# Fitting a helical minibinder to an Asp hemolysin-like protein

The site on this Asp hemolysin-like protein from Onygenales poses a mixed chemical problem. Its strands display tyrosine rings, while the neighbouring loops offer small polar side chains, a few aliphatic ones and exposed backbone. A binder has to cover the nonpolar surface while replacing the water it strips from the polar groups.

Target sequence: MGYGDWIDMHLTNTLDGSIVVQNAQLDSGKFYTNDDKDDEISAEQVDEIVVGEDGGSNDVFSCGREDTAVGTQGSFELYDETNYDKICTINWSCPYSGSNYLYASNTNTNYSVGIPSVSLSGPIGFVDISVGEAW

Starting design, a 75-residue minibinder: NNMTKQEFQDVIDQLIEELLEKGFDEYMNQLVEATNQHDAEGQLAAAREIAKDLPEEPIIARLAQEAIDYLEAQQ

Modelled complex:
Amino acid sequence: MGYGDWIDMHLTNTLDGSIVVQNAQLDSGKFYTNDDKDDEISAEQVDEIVVGEDGGSNDVFSCGREDTAVGTQGSFELYDETNYDKICTINWSCPYSGSNYLYASNTNTNYSVGIPSVSLSGPIGFVDISVGEAW
Amino acid sequence: NNMTKQEFQDVIDQLIEELLEKGFDEYMNQLVEATNQHDAEGQLAAAREIAKDLPEEPIIARLAQEAIDYLEAQQ
């Protein structure tokens, strides 16, 4: 239950400058760290995440609440640290019941954001989200 | 077609949000998959299915047609 509805958004940054996470929000579930669902962190702690330049990576983890019929749904924004341009909003839902989604919105056309295919059922699981310059 | 690339991205965003809000999950998932993959042919196919199958949804139909017009102009 709950903990079986999870997402690990592995952010990979190929830009020349860092990317920062801002405005992390949950509609349901919790954020966690260290790949440990018991190690809950706040949205304010998620907003401290930085993804280093030139192939750096970092993760945003979220899951449903332990022993509940509640999955995870939320969003966060990505910003280019060098100029504070918004790159996109990342949106997910890994519900207890129903279909998963993961997509970027408000995407700045100066950037390329890649999201692989995700499972529509079960956990979303590990997802490698890539950010780079637009072609 | 005079739509900019940024305006097109805004149309796709709005279309996804409308499909999600109204519960058209299969259409939303098809468009999201193509969009996530930077698959313009897939986006066009998804937008055409939306316009064909949901003509009675005026906002969705308009956004789908705007996306079709942009994508066809890129071919």

Every structure and binding outcome here comes from computation, and nothing has been measured. Each variant is built on, and compared with, the best design so far, which we call the baseline.

## 1. E to Q at position 33

For the variant with E to Q at position 33, we'd expect binding on par with the baseline's. On the binder's second helix, E33 hydrogen-bonds to the target's S117 and rests against it, whereas Q33 only grazes S117, V118 and L120. Neither the charge nor that bond seems to contribute much, and E33 stays.

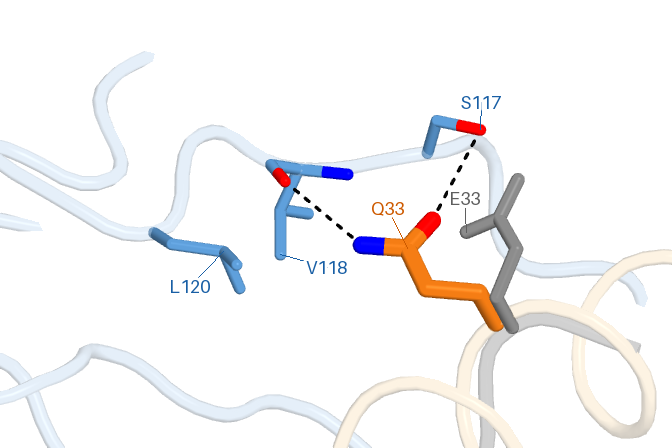
E to Q at position 33 beside target S117, V118 and L120, with the old side chain gray, the new one orange and target residues blue. Dashes in these pictures mark polar contacts in a single prediction; the description keeps to bonds found in a majority of the models.

## 2. N to V at position 29

Changing N to V at position 29 is predicted to weaken binding. Both side chains lie against the target's L120, but with valine the binder's Q6 loses its packing on target T109. Pairing valine with leucine looks attractive, yet a short, β-branched residue may sit awkwardly in this second helix and shift the fit. We keep N29.

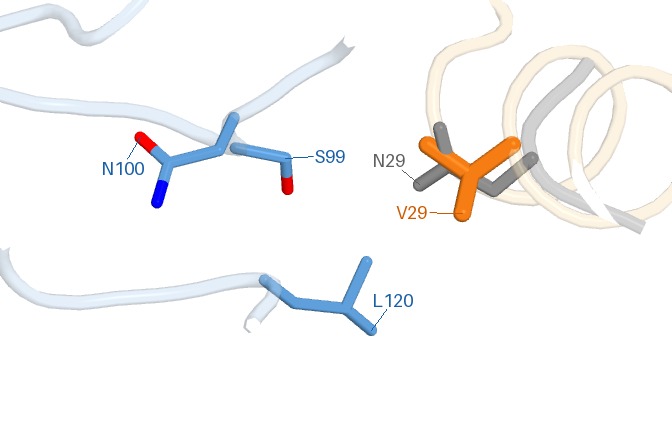
N to V at position 29, with target S99, N100 and L120.

## 3. N to V at position 36

The binder is modified by N to V at position 36, and its predicted affinity falls sharply. Further along the second helix, N36 hydrogen-bonds to the backbone of target L102 and packs against I115. With valine, no reliable binding arrangement emerges, so there are no new contacts to inspect. A branched, nonpolar group probably fits poorly beside that exposed backbone, and the substitution is dropped.

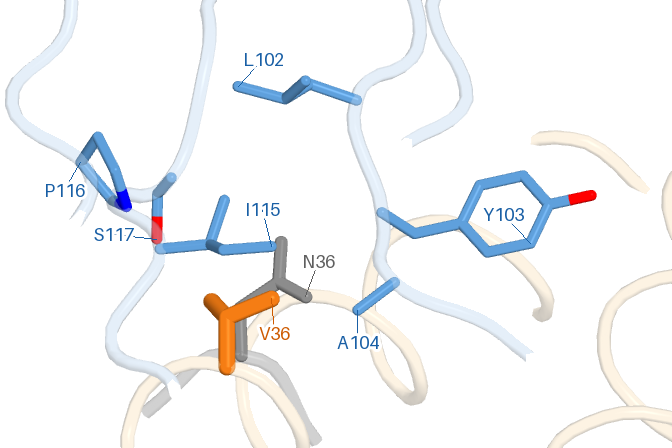
N to V at position 36, with target residues including L102 and I115.

## 4. L to G at position 20

The variant with L to G at position 20 should bind less tightly than the baseline. L20, on the first helix, covers the target's Y101, while glycine makes no lasting contact. The binder's Q37 picks up a hydrogen bond to target S117, apparently too little to offset a bared ring and a more flexible helix. L20 remains.

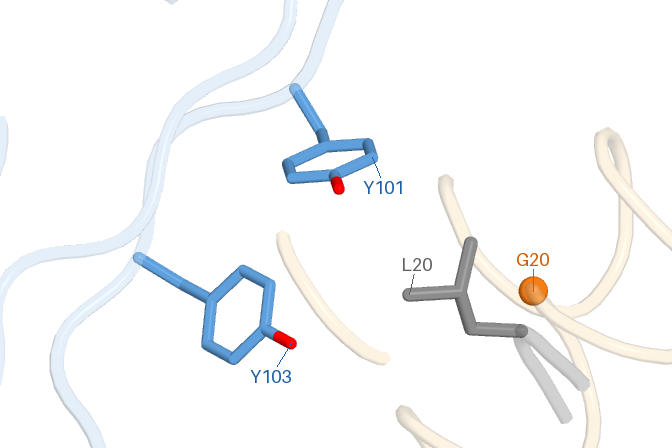
L to G at position 20, with target Y101 and Y103.

## 5. I to E at position 16

With I to E at position 16, the modelled binder holds the target far less firmly. I16 packs against target Y103, but glutamate merely brushes Y103 and A104. The first helix readjusts: Q9 and D13 reach target T107, L20 meets Y103, and Q6 loses its packing on T109. The likely cost is placing a water-loving carboxylate where hydrocarbon covered a ring, so I16 stays.

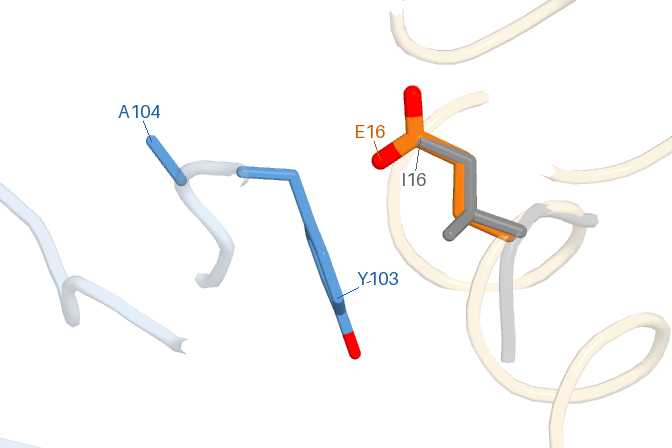
I to E at position 16, with target Y103 and A104.

## 6. N to H at position 29

The binder bearing N to H at position 29 outperforms the baseline in the predictions. Histidine rests on target L120 as asparagine does, and the binder's adjacent M28 now reaches Y103. A broader flat side chain, still polar and without valine's β-branch, may seat the second helix better. This variant becomes the baseline.

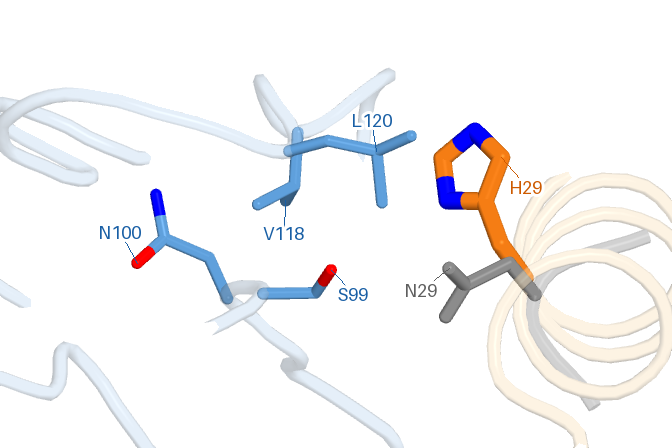
N to H at position 29, with target S99, N100, V118 and L120.

## 7. M to F at position 28

For M to F at position 28, we'd expect stronger binding than the baseline's. Both residues touch the target's Y101 and Y103, but a rigid aromatic ring plausibly covers them better than a flexible thioether chain. The first helix also gains, with Q6 hydrogen-bonding to target T109 and Q9 packing against T107 and T109. F28 joins H29 in the baseline.

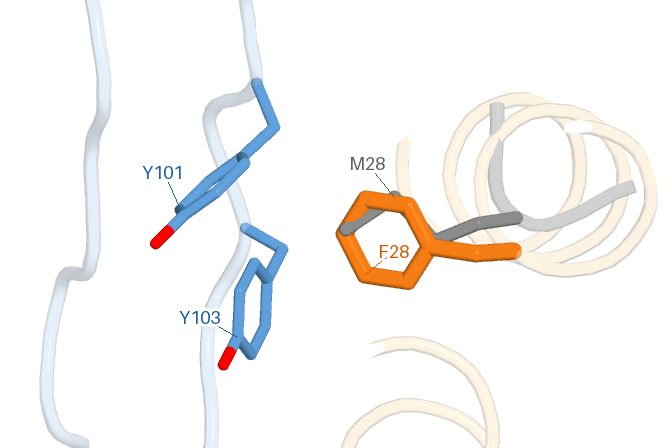
M to F at position 28, with target Y101 and Y103.

## 8. Q to L at position 6

Replacing Q with L at position 6 weakens computed binding. Early in the first helix, Q6 hydrogen-bonds to the backbone of target T107 and T109 and to the T109 side chain. Leucine retains only packing on T109. The binder's Q9 trades its packing on these threonines for a bond to the T107 backbone, and D13 loses its own bond to that backbone. The loop seems to need a polar partner, and Q6 is kept.

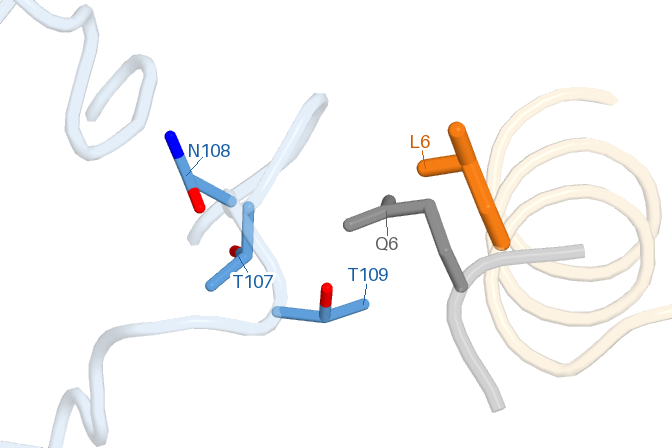
Q to L at position 6, with target T107, N108 and T109.

## 9. I to E at position 59

When the binder takes I to E at position 59, its predicted affinity holds steady. This position lies on the fourth helix, where neither side chain has a persistent contact with the target. That probably explains why a substitution so costly at position 16 passes unnoticed here. The baseline is unchanged.

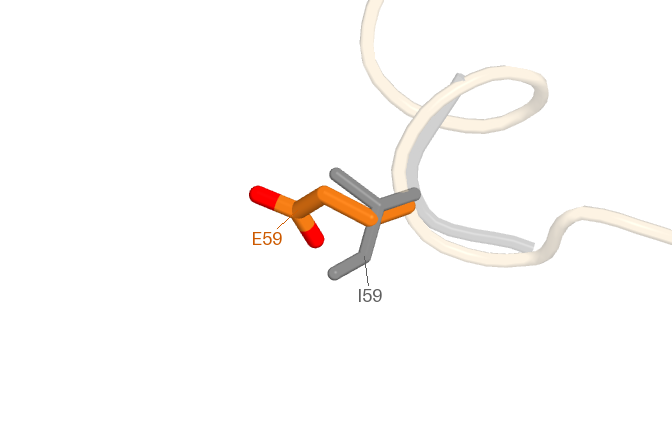
I to E at position 59, with no target residue near enough to draw.

## 10. E to A at position 33

The variant with E to A at position 33 should bind about as well as the baseline. Alanine gives up both the hydrogen bond and the packing with target S117. As the glutamine variant suggests, this bond may be worth little more than the bonds to water that replace it. With nothing gained, E33 remains.

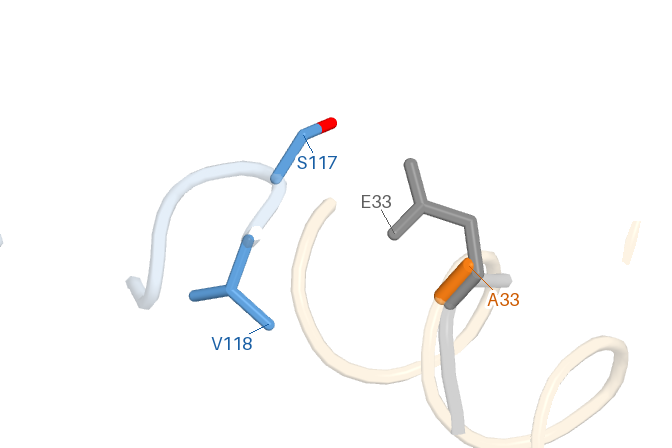
E to A at position 33, with target S117 and V118.

## 11. D to H at position 13

With D to H at position 13, the binder is modelled as holding the target less firmly. In the first helix, D13 packs on target S105 and hydrogen-bonds to the backbone of N106 and T107, as well as the T107 side chain. Histidine bonds instead to the backbone of A104 and N106 and leans on S105 and T107.

The binder's Q9 swaps packing for a hydrogen bond with T107, while E17 loses its bond to target Y103 and L20 its packing there. The bulkier ring may nudge the helix away from that tyrosine. We retain D13.

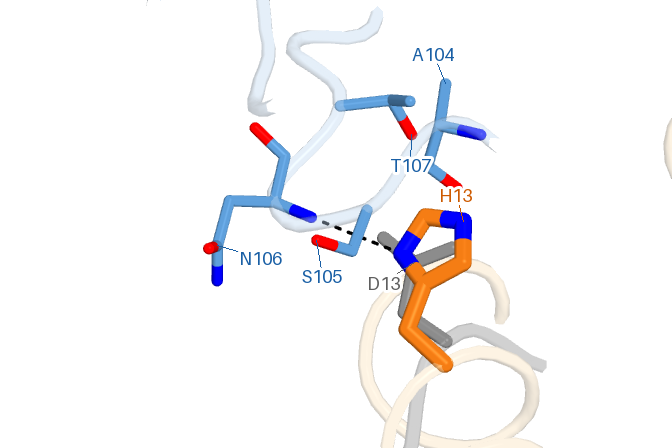
D to H at position 13, with target A104, S105, N106 and T107.

## 12. V to A at position 32

The binder bearing V to A at position 32 is predicted to perform much like the baseline. Valine, on the second helix, packs against target Y103, which alanine hardly reaches. Meanwhile the backbones of binder N36 and target I115 form a hydrogen bond. That may compensate, or other residues may already cover the tyrosine adequately. V32 stays.

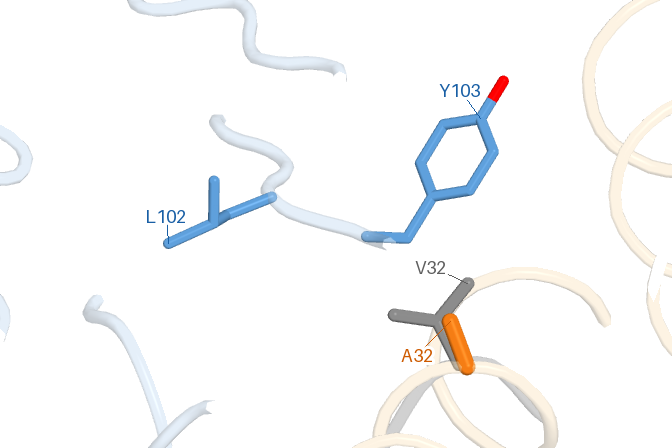
V to A at position 32, with target L102 and Y103.

## 13. F to L at position 28

For F to L at position 28, we'd expect weaker binding than the baseline's. Leucine keeps no stable contact with target Y101 or Y103. The binder's Q9, E33 and N36 find new bonds to the target backbone, but Q6 loses its hydrogen bonds to T107 and T109. Since methionine and phenylalanine both touch the tyrosines, reach and shape seem to matter beyond hydrophobicity. F28 is retained.

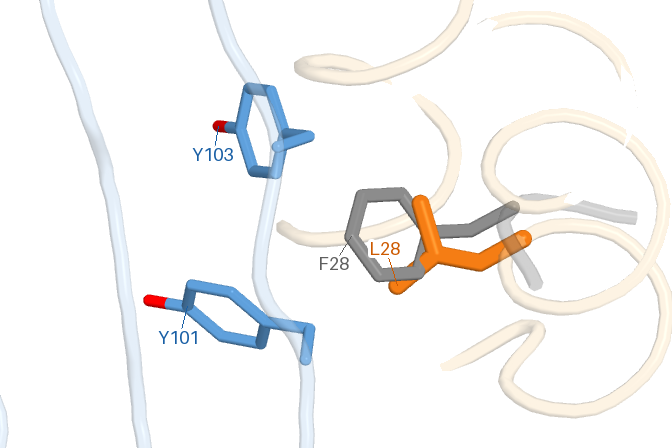
F to L at position 28, with target Y101 and Y103.

## 14. N to E at position 36

Changing N to E at position 36 leaves predicted binding about as it is. Glutamate still packs on target I115 but lacks the bond to the L102 backbone. The binder's E33 also loses its packing on S117, and H38 its bond to the backbone of target V113.

The contacts don't explain why these losses are tolerated. They do suggest that valine's trouble goes beyond the missing L102 bond, perhaps to its branching or lack of polarity. N36 stays.

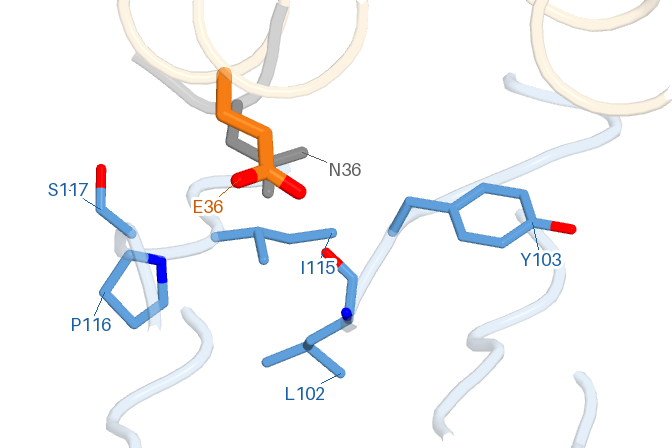
N to E at position 36, with target residues including L102, I115 and S117.

## 15. Q to I at position 6

With the substitution of Q to I at position 6, computed affinity falls. Isoleucine cannot make glutamine's hydrogen bonds and only skims target T109. As with leucine, the binder's Q9 stops packing on T107 and T109, and D13 loses the T107 backbone. Q6 appears to position its neighbours along the helix, and we keep it.

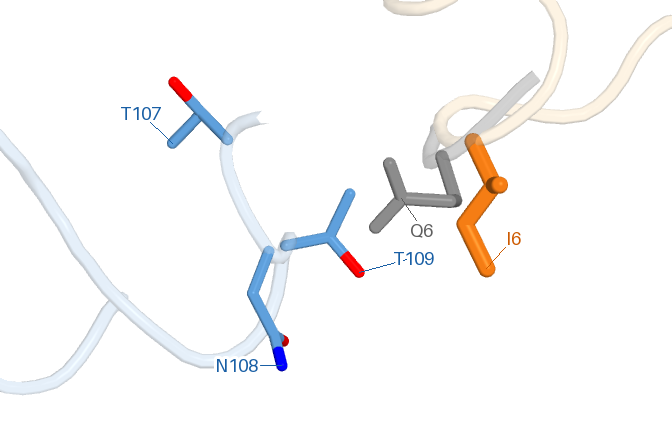
Q to I at position 6, with target T107, N108 and T109.

## 16. Q to E at position 6

The variant with Q to E at position 6 should bind less tightly than the baseline. Glutamate preserves the packing and side-chain hydrogen bond with target T109, but not the bonds to the loop's backbone. The same binder Q9 and D13 contacts disappear again. Polarity alone seems insufficient: glutamine's amide can both donate and accept hydrogen bonds, whereas a carboxylate only accepts. Q6 remains.

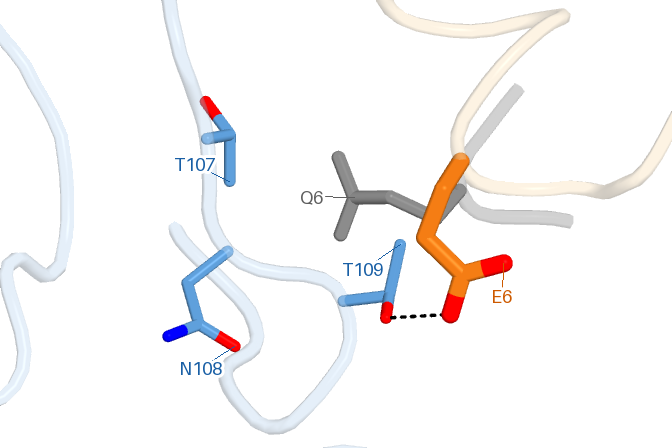
Q to E at position 6, with target T107, N108 and T109.

## 17. D to K at position 13

With D to K at position 13, the binder is predicted to hold the target much less firmly. Aspartate fits closely against target S105, N106 and T107, but the lysine variant yields no trustworthy complex. Taken with histidine, this suggests a need for a short hydrogen-bond acceptor, although size and charge cannot be separated here. The baseline stands.

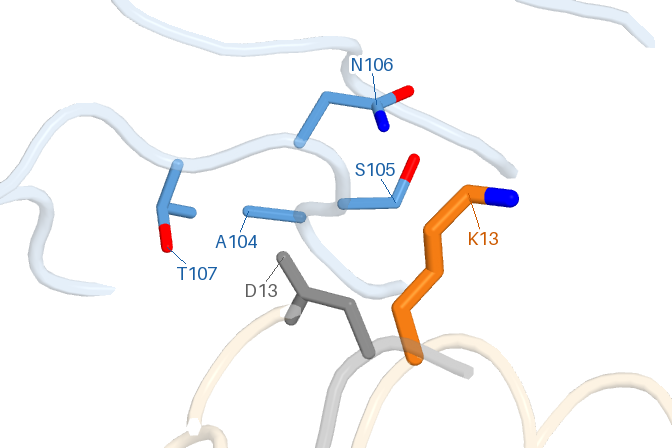
D to K at position 13, with target A104, S105, N106 and T107.

## The resulting design

The best design carries N to H at position 29 and M to F at position 28. It is predicted to bind far better than the starting design, with a confidently modelled interface.

Final sequence: NNMTKQEFQDVIDQLIEELLEKGFDEYFHQLVEATNQHDAEGQLAAAREIAKDLPEEPIIARLAQEAIDYLEAQQ

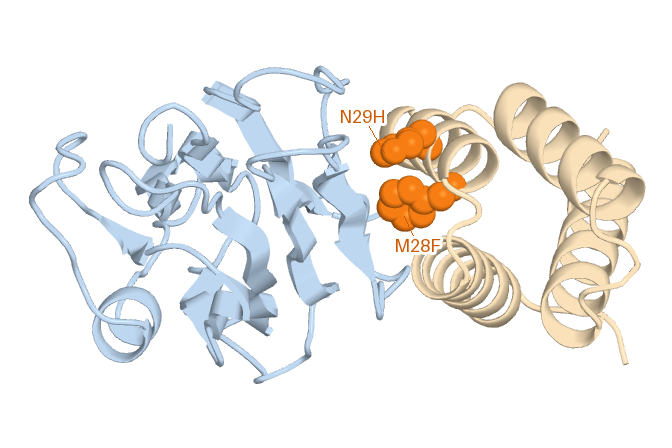
The whole final complex, with the target pale blue, the binder pale orange and the side chains that differ from the start as orange spheres.

## What this target wants

The predictions favor nonpolar cover over the target's Y101 and Y103, supplied by binder I16, L20 and F28. Position 28 does best with an aromatic ring and loses contact as leucine. Avoid a charge at 16 or glycine at 20. Next door at 29, histidine, which lies against target S99 and L120 in the final model, is preferred to asparagine, and asparagine to valine.

Along the target stretch from S105 to T109, the predictions favor specific polar partners: glutamine's amide at binder position 6 and a compact aspartate at 13. Aliphatic or acidic replacements at 6 are disfavored, as are histidine and especially lysine at 13. Position 36, beside target L102 and I115, accepts asparagine or glutamate but not valine.

Binder positions 32, 33 and 59 tolerate the substitutions tried, so the modelled interface appears to depend chiefly on covering the tyrosines and matching the polar loop's backbone.